# Shaping a minibinder for a KaiB family protein

A protein surface that mixes oily side chains with charges and exposed backbone poses a double problem. A binder must cover the nonpolar parts closely while replacing the hydrogen bonds that polar groups lose when water is pushed aside. Here that surface belongs to a circadian clock KaiB family protein from Aquisalimonas lutea, and its partner is a 63-residue minibinder.

Target sequence: MSQVQSANTTLTLFVTGRAPRSERARAHLHAILREIGRDVESVREIDLLQQPLLTIEYGIFATPALLREDTADSRTILYGDLSDNASLRRFLLESDQ

Starting binder: ETVTVRVEREDGRLYIYDPDGDVIFVLDSDSVRIAPLDDDNTYEFEVDEEEYEFFARIFRRLR

Predicted starting complex, target first:
């Protein structure tokens, strides 16, 4: 029976405007998603310079940050520019079980 | 230029510390989990110094 977590998984990348680390995180995320065959168009991107109150709502205290929601009660976040491929792959593959 | 931010989880709260060891923000709940963790209670990461100062200003206003 195939897993449906990738169809129900929500990925949100939080960035801060013009930050080079945020741009690198986006590039690394999209590259890894393509490599493992997942839908890059399902990734939401939120710029916290434009919506600073979301920092408090989600508890985001640094960018870039990748939020993963597998189910209603499964929220996990990975901070950093996502340049550590092994950590990013592990983070994404956890959601696929 | 980067600075190191430390996060501690205690009693269902996340305590965010600045590089000098002072608490800049406290989150009330387990609404977001941080991964990867070496344990559930402590995590450190680097942030851009300019972005850190931006977030610190926001958190200071909301405390």
């Amino acid at each position: 029976m195939s897993q449906v977590q990738s169809a129900n998984t929500t990925l949100t990348l939080f960035v801060t405007g013009r930050a080079p680390r945020s741009e690198r995180a986006r590039a690394h995320l999209h590259a890894i998603l393509r490599e493992i065959g997942r839908d890059v168009e399902s990734v939401r991107e939120i710029d916290l310079l434009q919506q600073p109150l979301l920092t408090i709502e989600y508890g985001i205290f640094a960018t870039p940050a990748l939020l993963r929601e597998d189910t209603a009660d499964s929220r996990t976040i990975l901070y950093g520019d996502l340049s550590d491929n092994a950590s990013l792959r592990r983070f994404l593959l956890e959601s696929d079980q | 230029e980067t600075v190191t931010v430390r996060v501690e989880r205690e009693d269902g709260r996340l305590y965010i510390y600045d590089p000098d060891g002072d608490v800049i923000f406290v989150l009330d709940s387990d609404s977001v989990r941080i991964a990867p963790l070496d344990d559930d209670n402590t995590y450190e990461f680097e942030v851009d110094e300019e972005e850190y100062e931006f977030f610190a200003r926001i958190f200071r206003r909301l405390r």

Every structure and outcome here is computed by a prediction model, with nothing measured in a lab. Each round alters the working design, the best binder so far, and is compared with it. All changes are to the binder.

## Round 1: R33Y, I34W and F54K

Is the R33Y, I34W, F54K variant a weaker or stronger partner for the target?

Weaker, the prediction suggests. Two loop positions become aromatic, while the helix trades a ring for a charge. Neither version docks reliably, so contacts cannot explain the decline. The starting binder stays.

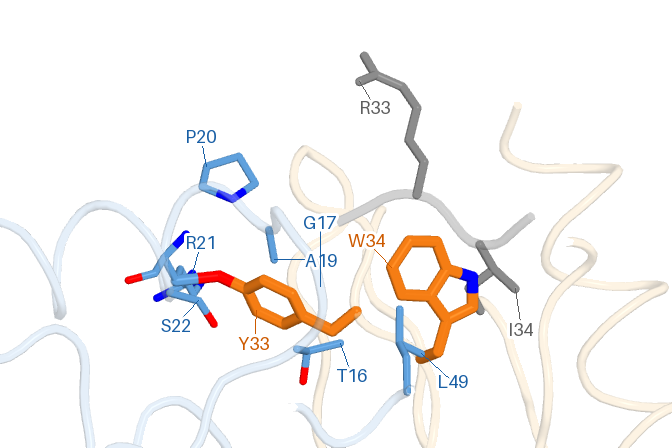
R33Y and I34W, with the old binder overlaid on the new pose, show old side chains in gray, new ones in orange and target residues, including A19, R21 and L49, in blue. Here and below, any dashes link polar atoms that lie close in one sampled model; only those that persist from model to model count as bonds in the text.

## Round 2: D22N, S31E and I34V

Is predicted binding gained or reduced with D22N, S31E and I34V?

Neither; it is about the same. These loop changes remove one negative charge, add another and trim a nonpolar side chain. Placement on the target remains uncertain, and none is kept.

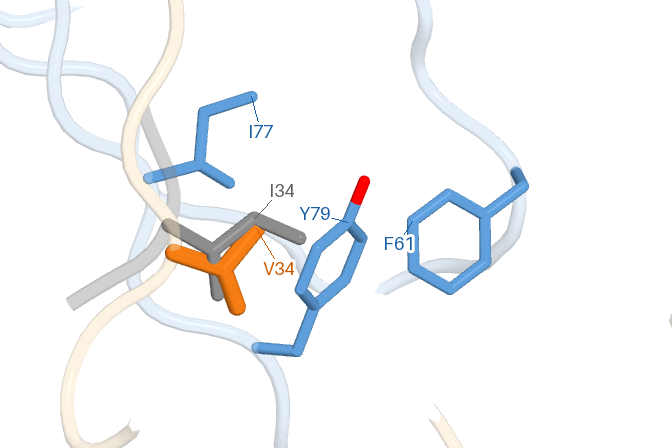
I34V is shown with target residues F61, I77 and Y79.

## Round 3: I16E and L62F

True or false: do I16E and L62F strengthen modelled binding?

False; it gets weaker, and both are dropped. A charge replacing isoleucine in the second strand may disturb nonpolar packing, but the helix also gains a ring, and there is no trustworthy pose to consult.

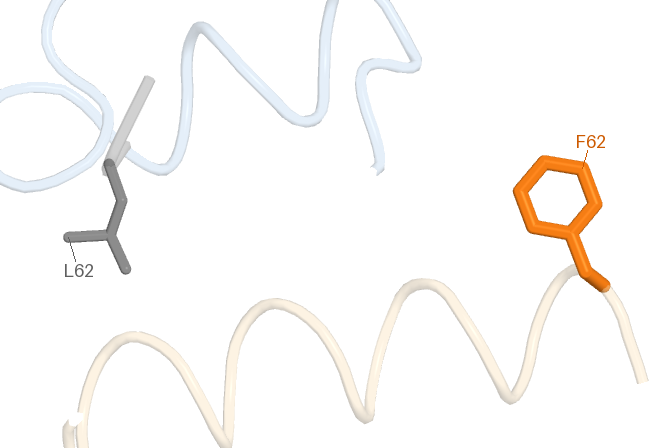
L62F is shown with the old binder overlaid on the new pose and no target residue close enough to draw.

## Round 4: I16T and F55I

Is computed binding lower or higher after I16T and F55I?

Lower. The second strand becomes more polar and the helix loses an aromatic ring. Both changes reduce nonpolar surface, a possible cause, though the docking is too doubtful to say. Neither is retained.

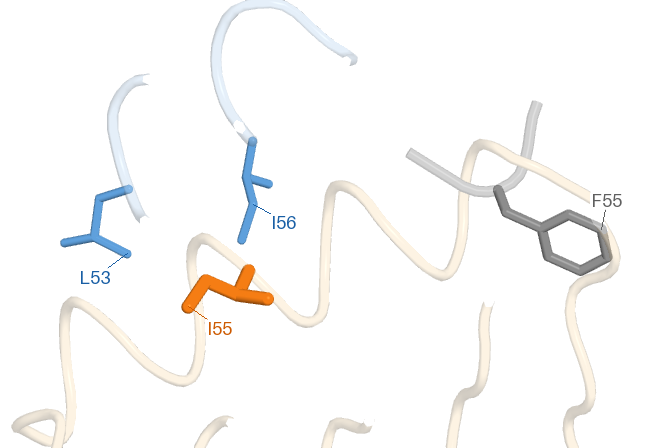
F55I appears with target L53 and I56, the old binder overlaid on the new pose.

## Round 5: L27A, Y43P and F54Y

Are L27A, Y43P and F54Y together beneficial, detrimental or neutral?

Detrimental, by prediction, so they are discarded. The third strand loses bulk and the helix gains a hydroxyl. Proline, lacking a backbone NH, may unsettle the fourth strand, but no dependable contacts support an explanation.

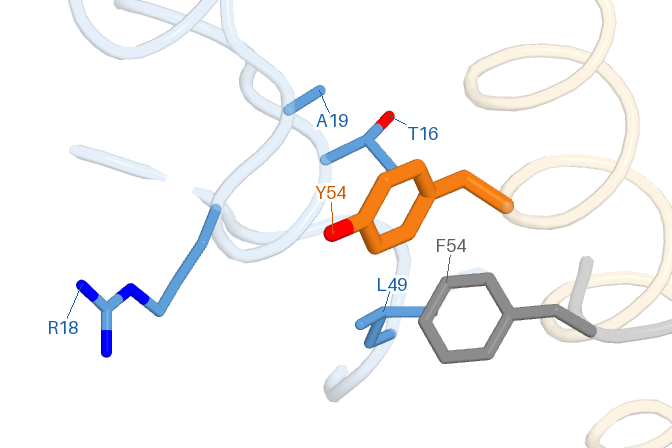
F54Y appears with target T16, R18, A19 and L49, the old binder overlaid on the new pose.

## Round 6: I16V and E51M

What happens to predicted affinity with I16V and E51M?

It falls. The second strand loses a carbon, and a helix acid becomes a long nonpolar side chain. With the binding arrangement unresolved, the cause is unclear. The starting binder remains the working design.

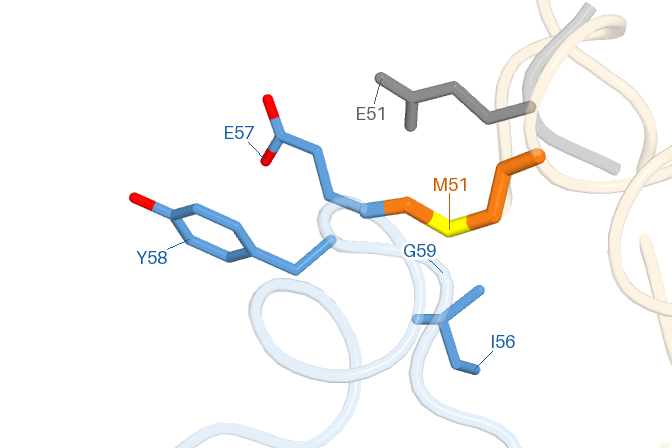
E51M appears with target I56, E57, Y58 and G59, the old binder overlaid on the new pose.

## Round 7: L27Q, P36G and E51A

Do L27Q, P36G and E51A make a weaker or stronger partner?

Far stronger, the model indicates, and all three enter the working design. A binder that had no clear placement now has one. Q27, in the third strand, rests against target G59 and hydrogen bonds to its backbone, which a leucine side chain cannot do. In the helix, A51 lies against target T63, where a small, uncharged residue may fit better than glutamate or methionine. G36 makes no lasting contact, though it could relax its loop. The credit belongs to the set.

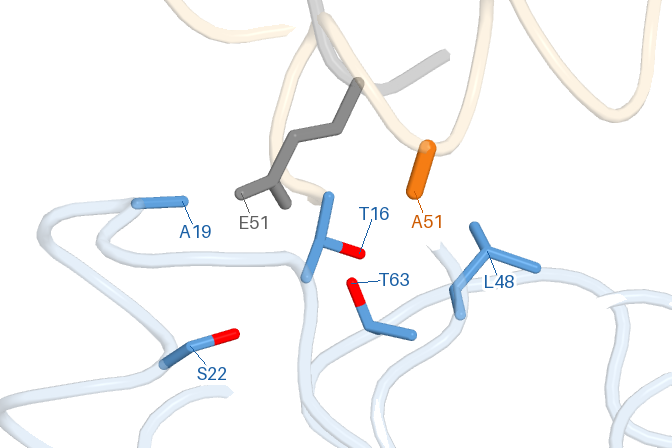
E51A is shown with target T16, A19, S22, L48 and T63.

## Round 8: Y43K and V47K

Is modelled binding gained or reduced with Y43K and V47K?

Greatly reduced. Beforehand, these fourth-strand residues meet uncharged surface: V47 sits against target A62 and Y43 grazes target Y79. With two lysines the defined pose disappears, perhaps because burying charge there is costly. Both are rejected.

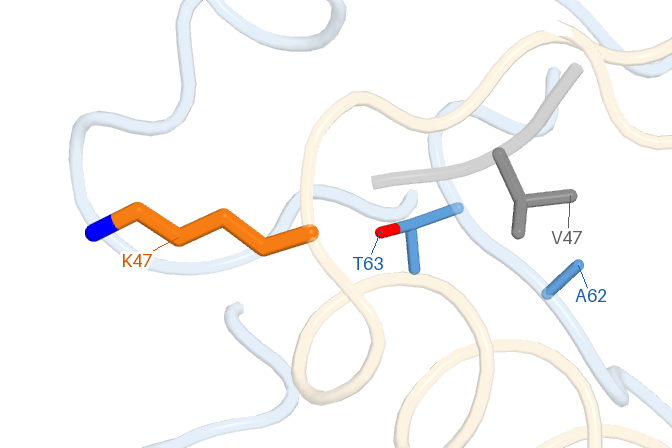
V47K appears with target A62 and T63, the variant overlaid on the earlier pose.

## Round 9: Q27N and F59Y

Is it true that Q27N and F59Y strengthen predicted binding?

No; it weakens, and neither is kept. The shorter N27 loses the hydrogen bond to target G59, presumably for lack of reach. In the helix, Y59 preserves phenylalanine's contact with target F61 and adds a hydrogen bond to the backbone of target I60. Meanwhile, binder D48 loses its bond to the backbone of target R21. One new hydrogen bond need not outweigh losses elsewhere.

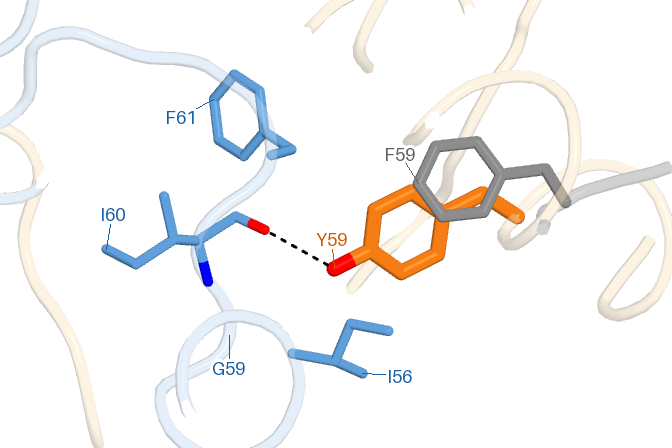
F59Y is shown with target I56, G59, I60 and F61.

## Round 10: D48S and F55Y

Is expected binding lower or higher after D48S and F55Y?

Much lower, so the working design stands. D48, in the fourth strand, normally hydrogen bonds with target S22, T63 and the backbone of R21. The helix's F55 nestles among target L48, I60, F61 and A62. The variant no longer docks convincingly. Serine may fail to sustain the polar network, or tyrosine's hydroxyl may be unwelcome in the oily patch.

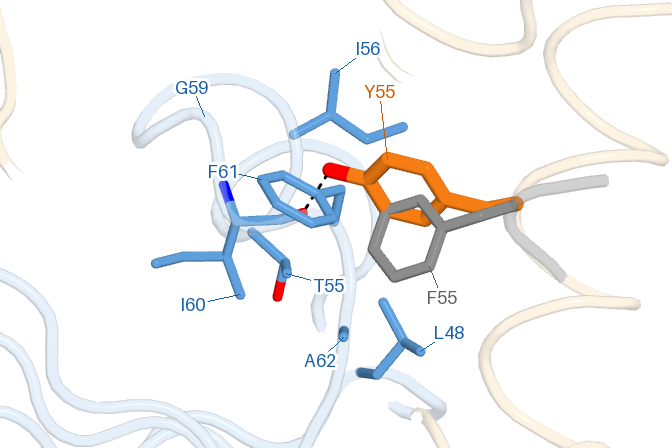
F55Y is shown amid target residues including L48, I60, F61 and A62.

## Round 11: E46Q and V47W

Which label suits E46Q and V47W: beneficial, detrimental or neutral?

Strongly detrimental in the model. Glutamine removes the charge behind the salt bridge from binder E46 to target R21, while tryptophan may crowd the spot where valine meets target A62. Either could explain why the pose becomes uncertain, and both are dropped.

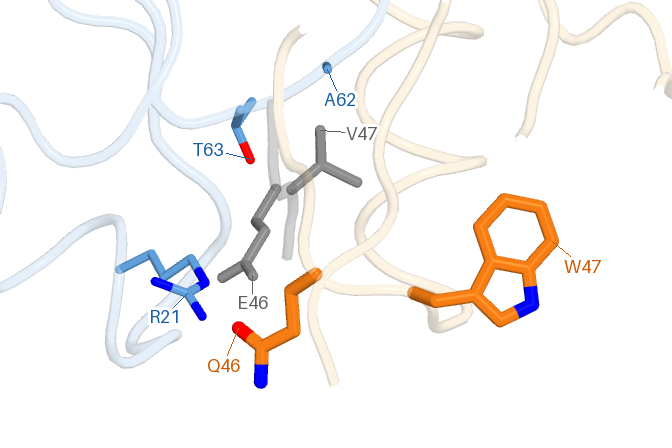
E46Q and V47W appear with target R21, A62 and T63, the variant overlaid on the earlier pose.

## Round 12: I34W and E50V

How does predicted affinity respond to I34W and E50V?

It falls sharply. The loop's I34 fits against target F61 and Y79, whereas the helix's E50 only brushes target T16. The variant has no reliable placement. An oversized tryptophan is a plausible cause, though the lost acid may also matter. Neither change survives.

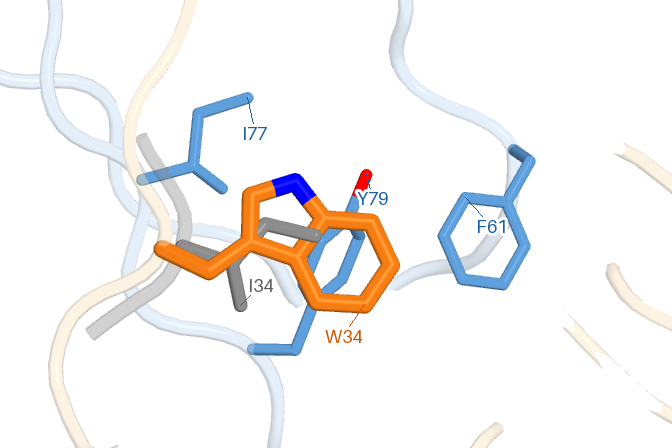
I34W is shown with target F61, I77 and Y79.

## Round 13: F25R and F45Y

Is the binder a weaker or stronger partner with F25R and F45Y?

Much stronger, as computed, and both join the working design. In the third strand, F25 has no persistent contact, and R25 just reaches target I56. In the fourth, Y45 keeps the ring against target F61 and Y79 but leaves A62. Binder E46 gains a backbone hydrogen bond to target R21, while binder T2 loses touch with that arginine. A subtle reseating may help, but these modest shifts do not fully explain so large a gain.

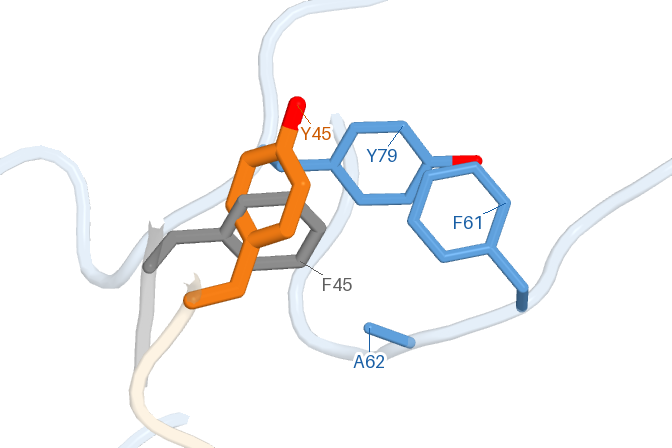
F45Y is shown with target F61, A62 and Y79.

## Round 14: I16V and I34V

Is computed binding gained or reduced with I16V and I34V?

Reduced, so both isoleucines stay. V16 still meets target F61, but position 34 shifts from target F61 and Y79 to I77 and Y79. Binder F59 also loses contact with target I56. The shorter side chains probably fill the space around target F61 less well. I34V came without a net penalty in round 2, but that binder had no settled interface.

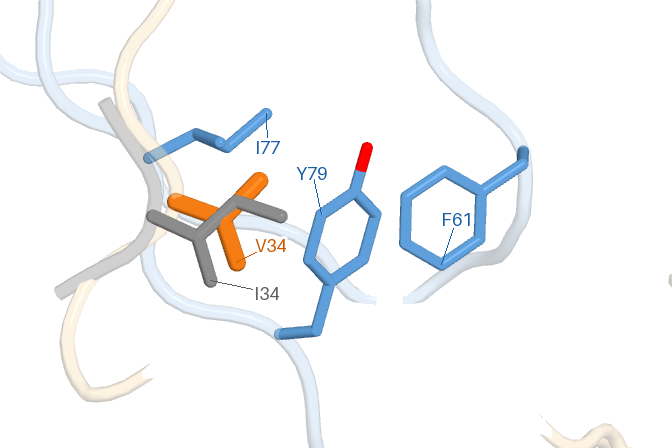
I34V is drawn beside target F61, I77 and Y79.

## Round 15: L14I and A35V

True or false: do L14I and A35V improve predicted binding?

False; it is essentially unchanged. Either residue at position 14, in the second strand, only skims target F61. Like alanine, the loop's V35 lies against target L78 and F91 and pairs its backbone with target I77, a bond that needs no particular side chain. Neither change is adopted.

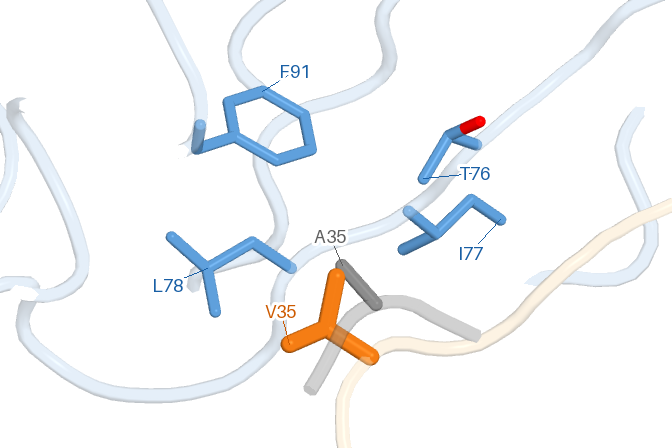
A35V is shown with target T76, I77, L78 and F91.

## Round 16: D38P and Y43V

Is modelled binding lower or higher after D38P and Y43V?

Far lower, and the pair is discarded. Neither position holds a steady target contact before or after. Elsewhere, binder V47 regains contact with target A62 and binder L62 loses target I56. Direct contacts explain little; proline may distort the loop, or losing tyrosine may weaken the binder's own packing.

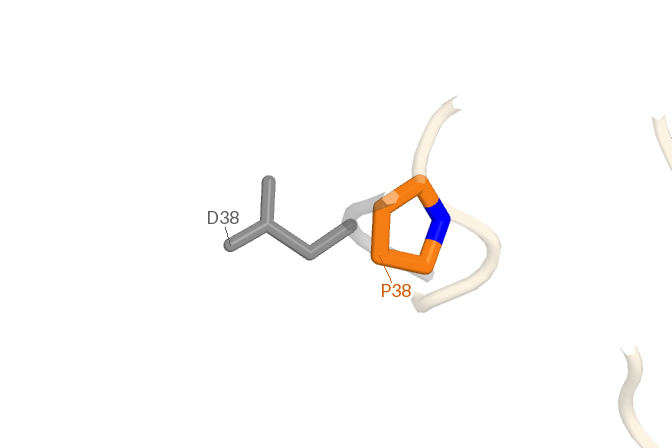
D38P is shown with no target residue near enough to draw.

## Round 17: V5I, S31M and A35V

Is the combination of V5I, S31M and A35V beneficial, detrimental or neutral?

Neutral, by prediction. I5, in the first strand, newly grazes target F61 and A62. M31 brushes target R75 as serine does, and V35 keeps alanine's contacts. Binder I34 and E46 gain packing with target I77 and R21 respectively, while binder F59 loses target I56. These shifts may cancel, and the working design stays.

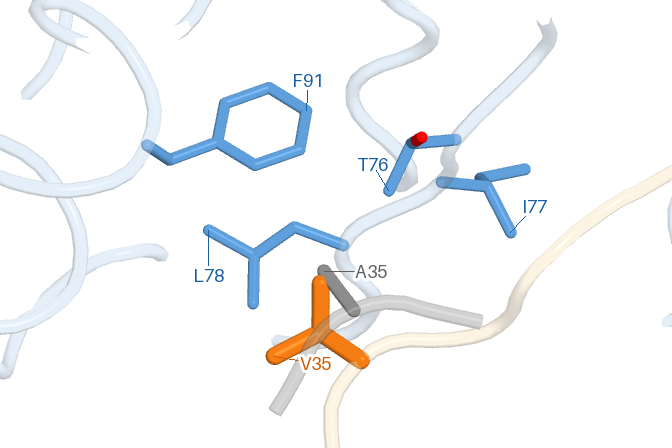
A35V is drawn beside target T76, I77, L78 and F91.

## Round 18: L14W and D48T

What do L14W and D48T do to predicted affinity?

It drops steeply, and neither is kept. D48 lies against target A19 and R21 and bonds to the latter's backbone, while L14 lightly touches target F61. The variant loses its clear placement. Threonine, like serine earlier, lacks aspartate's carboxylate, which may be the common cause, but the bulky W14 could also disrupt packing.

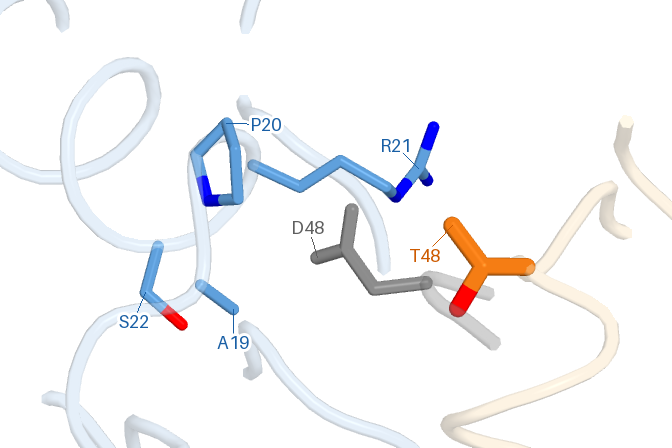
D48T is shown with target A19, P20, R21 and S22.

## Which design comes out best?

The round 13 design, carrying L27Q, P36G, E51A, F25R and F45Y, is predicted to bind far better than the start.

Final sequence: ETVTVRVEREDGRLYIYDPDGDVIRVQDSDSVRIAGLDDDNTYEYEVDEEAYEFFARIFRRLR

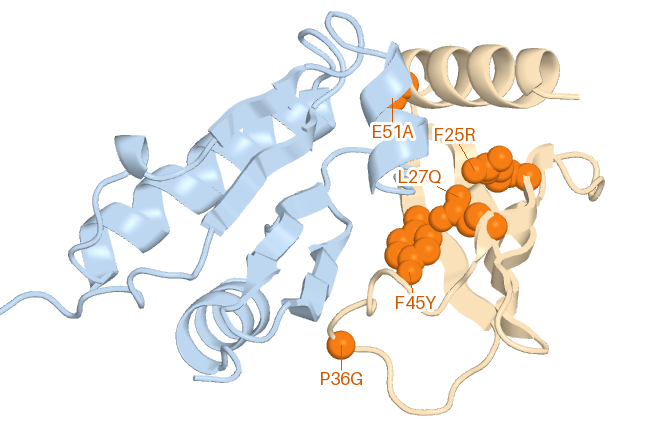
The whole final complex shows the target in pale blue and the binder in pale orange, with side chains that differ from the start as orange spheres.

## What does this target want from a binder?

The predictions favor close nonpolar packing around target F61, supplied by binder V7, I16, I34, Y45, F55 and F59. Isoleucine appears to suit positions 16 and 34, and phenylalanine 55 and 59. The binder's helix extends this cover, with F54 against target L48, L49 and P52, and with I58 and L62 against target I56.

Around that patch, they favor well-placed polar groups: glutamine at binder position 27 to reach the backbone of target G59, glutamate at 46 to pair with the charge of target R21, and aspartate at 48 to meet its backbone. Binder R33 and A35 pair backbone to backbone with the target strand at R75 and I77. The best design also has alanine at 51, glycine at 36 and arginine at 25, though none was tested alone.

The predictions disfavor combinations that put tryptophan at binder position 14, 34 or 47, put lysine at 47, shorten I16 or Q27, remove the acid at 46 or 48, or add a hydroxyl to F55 or F59. Every variant replacing binder Y43 also fares worse, despite its scant target contact. Because the changes always come in groups, these preferences are inferences, but together they favor a snug oily center bordered by polar side chains of suitable length and charge.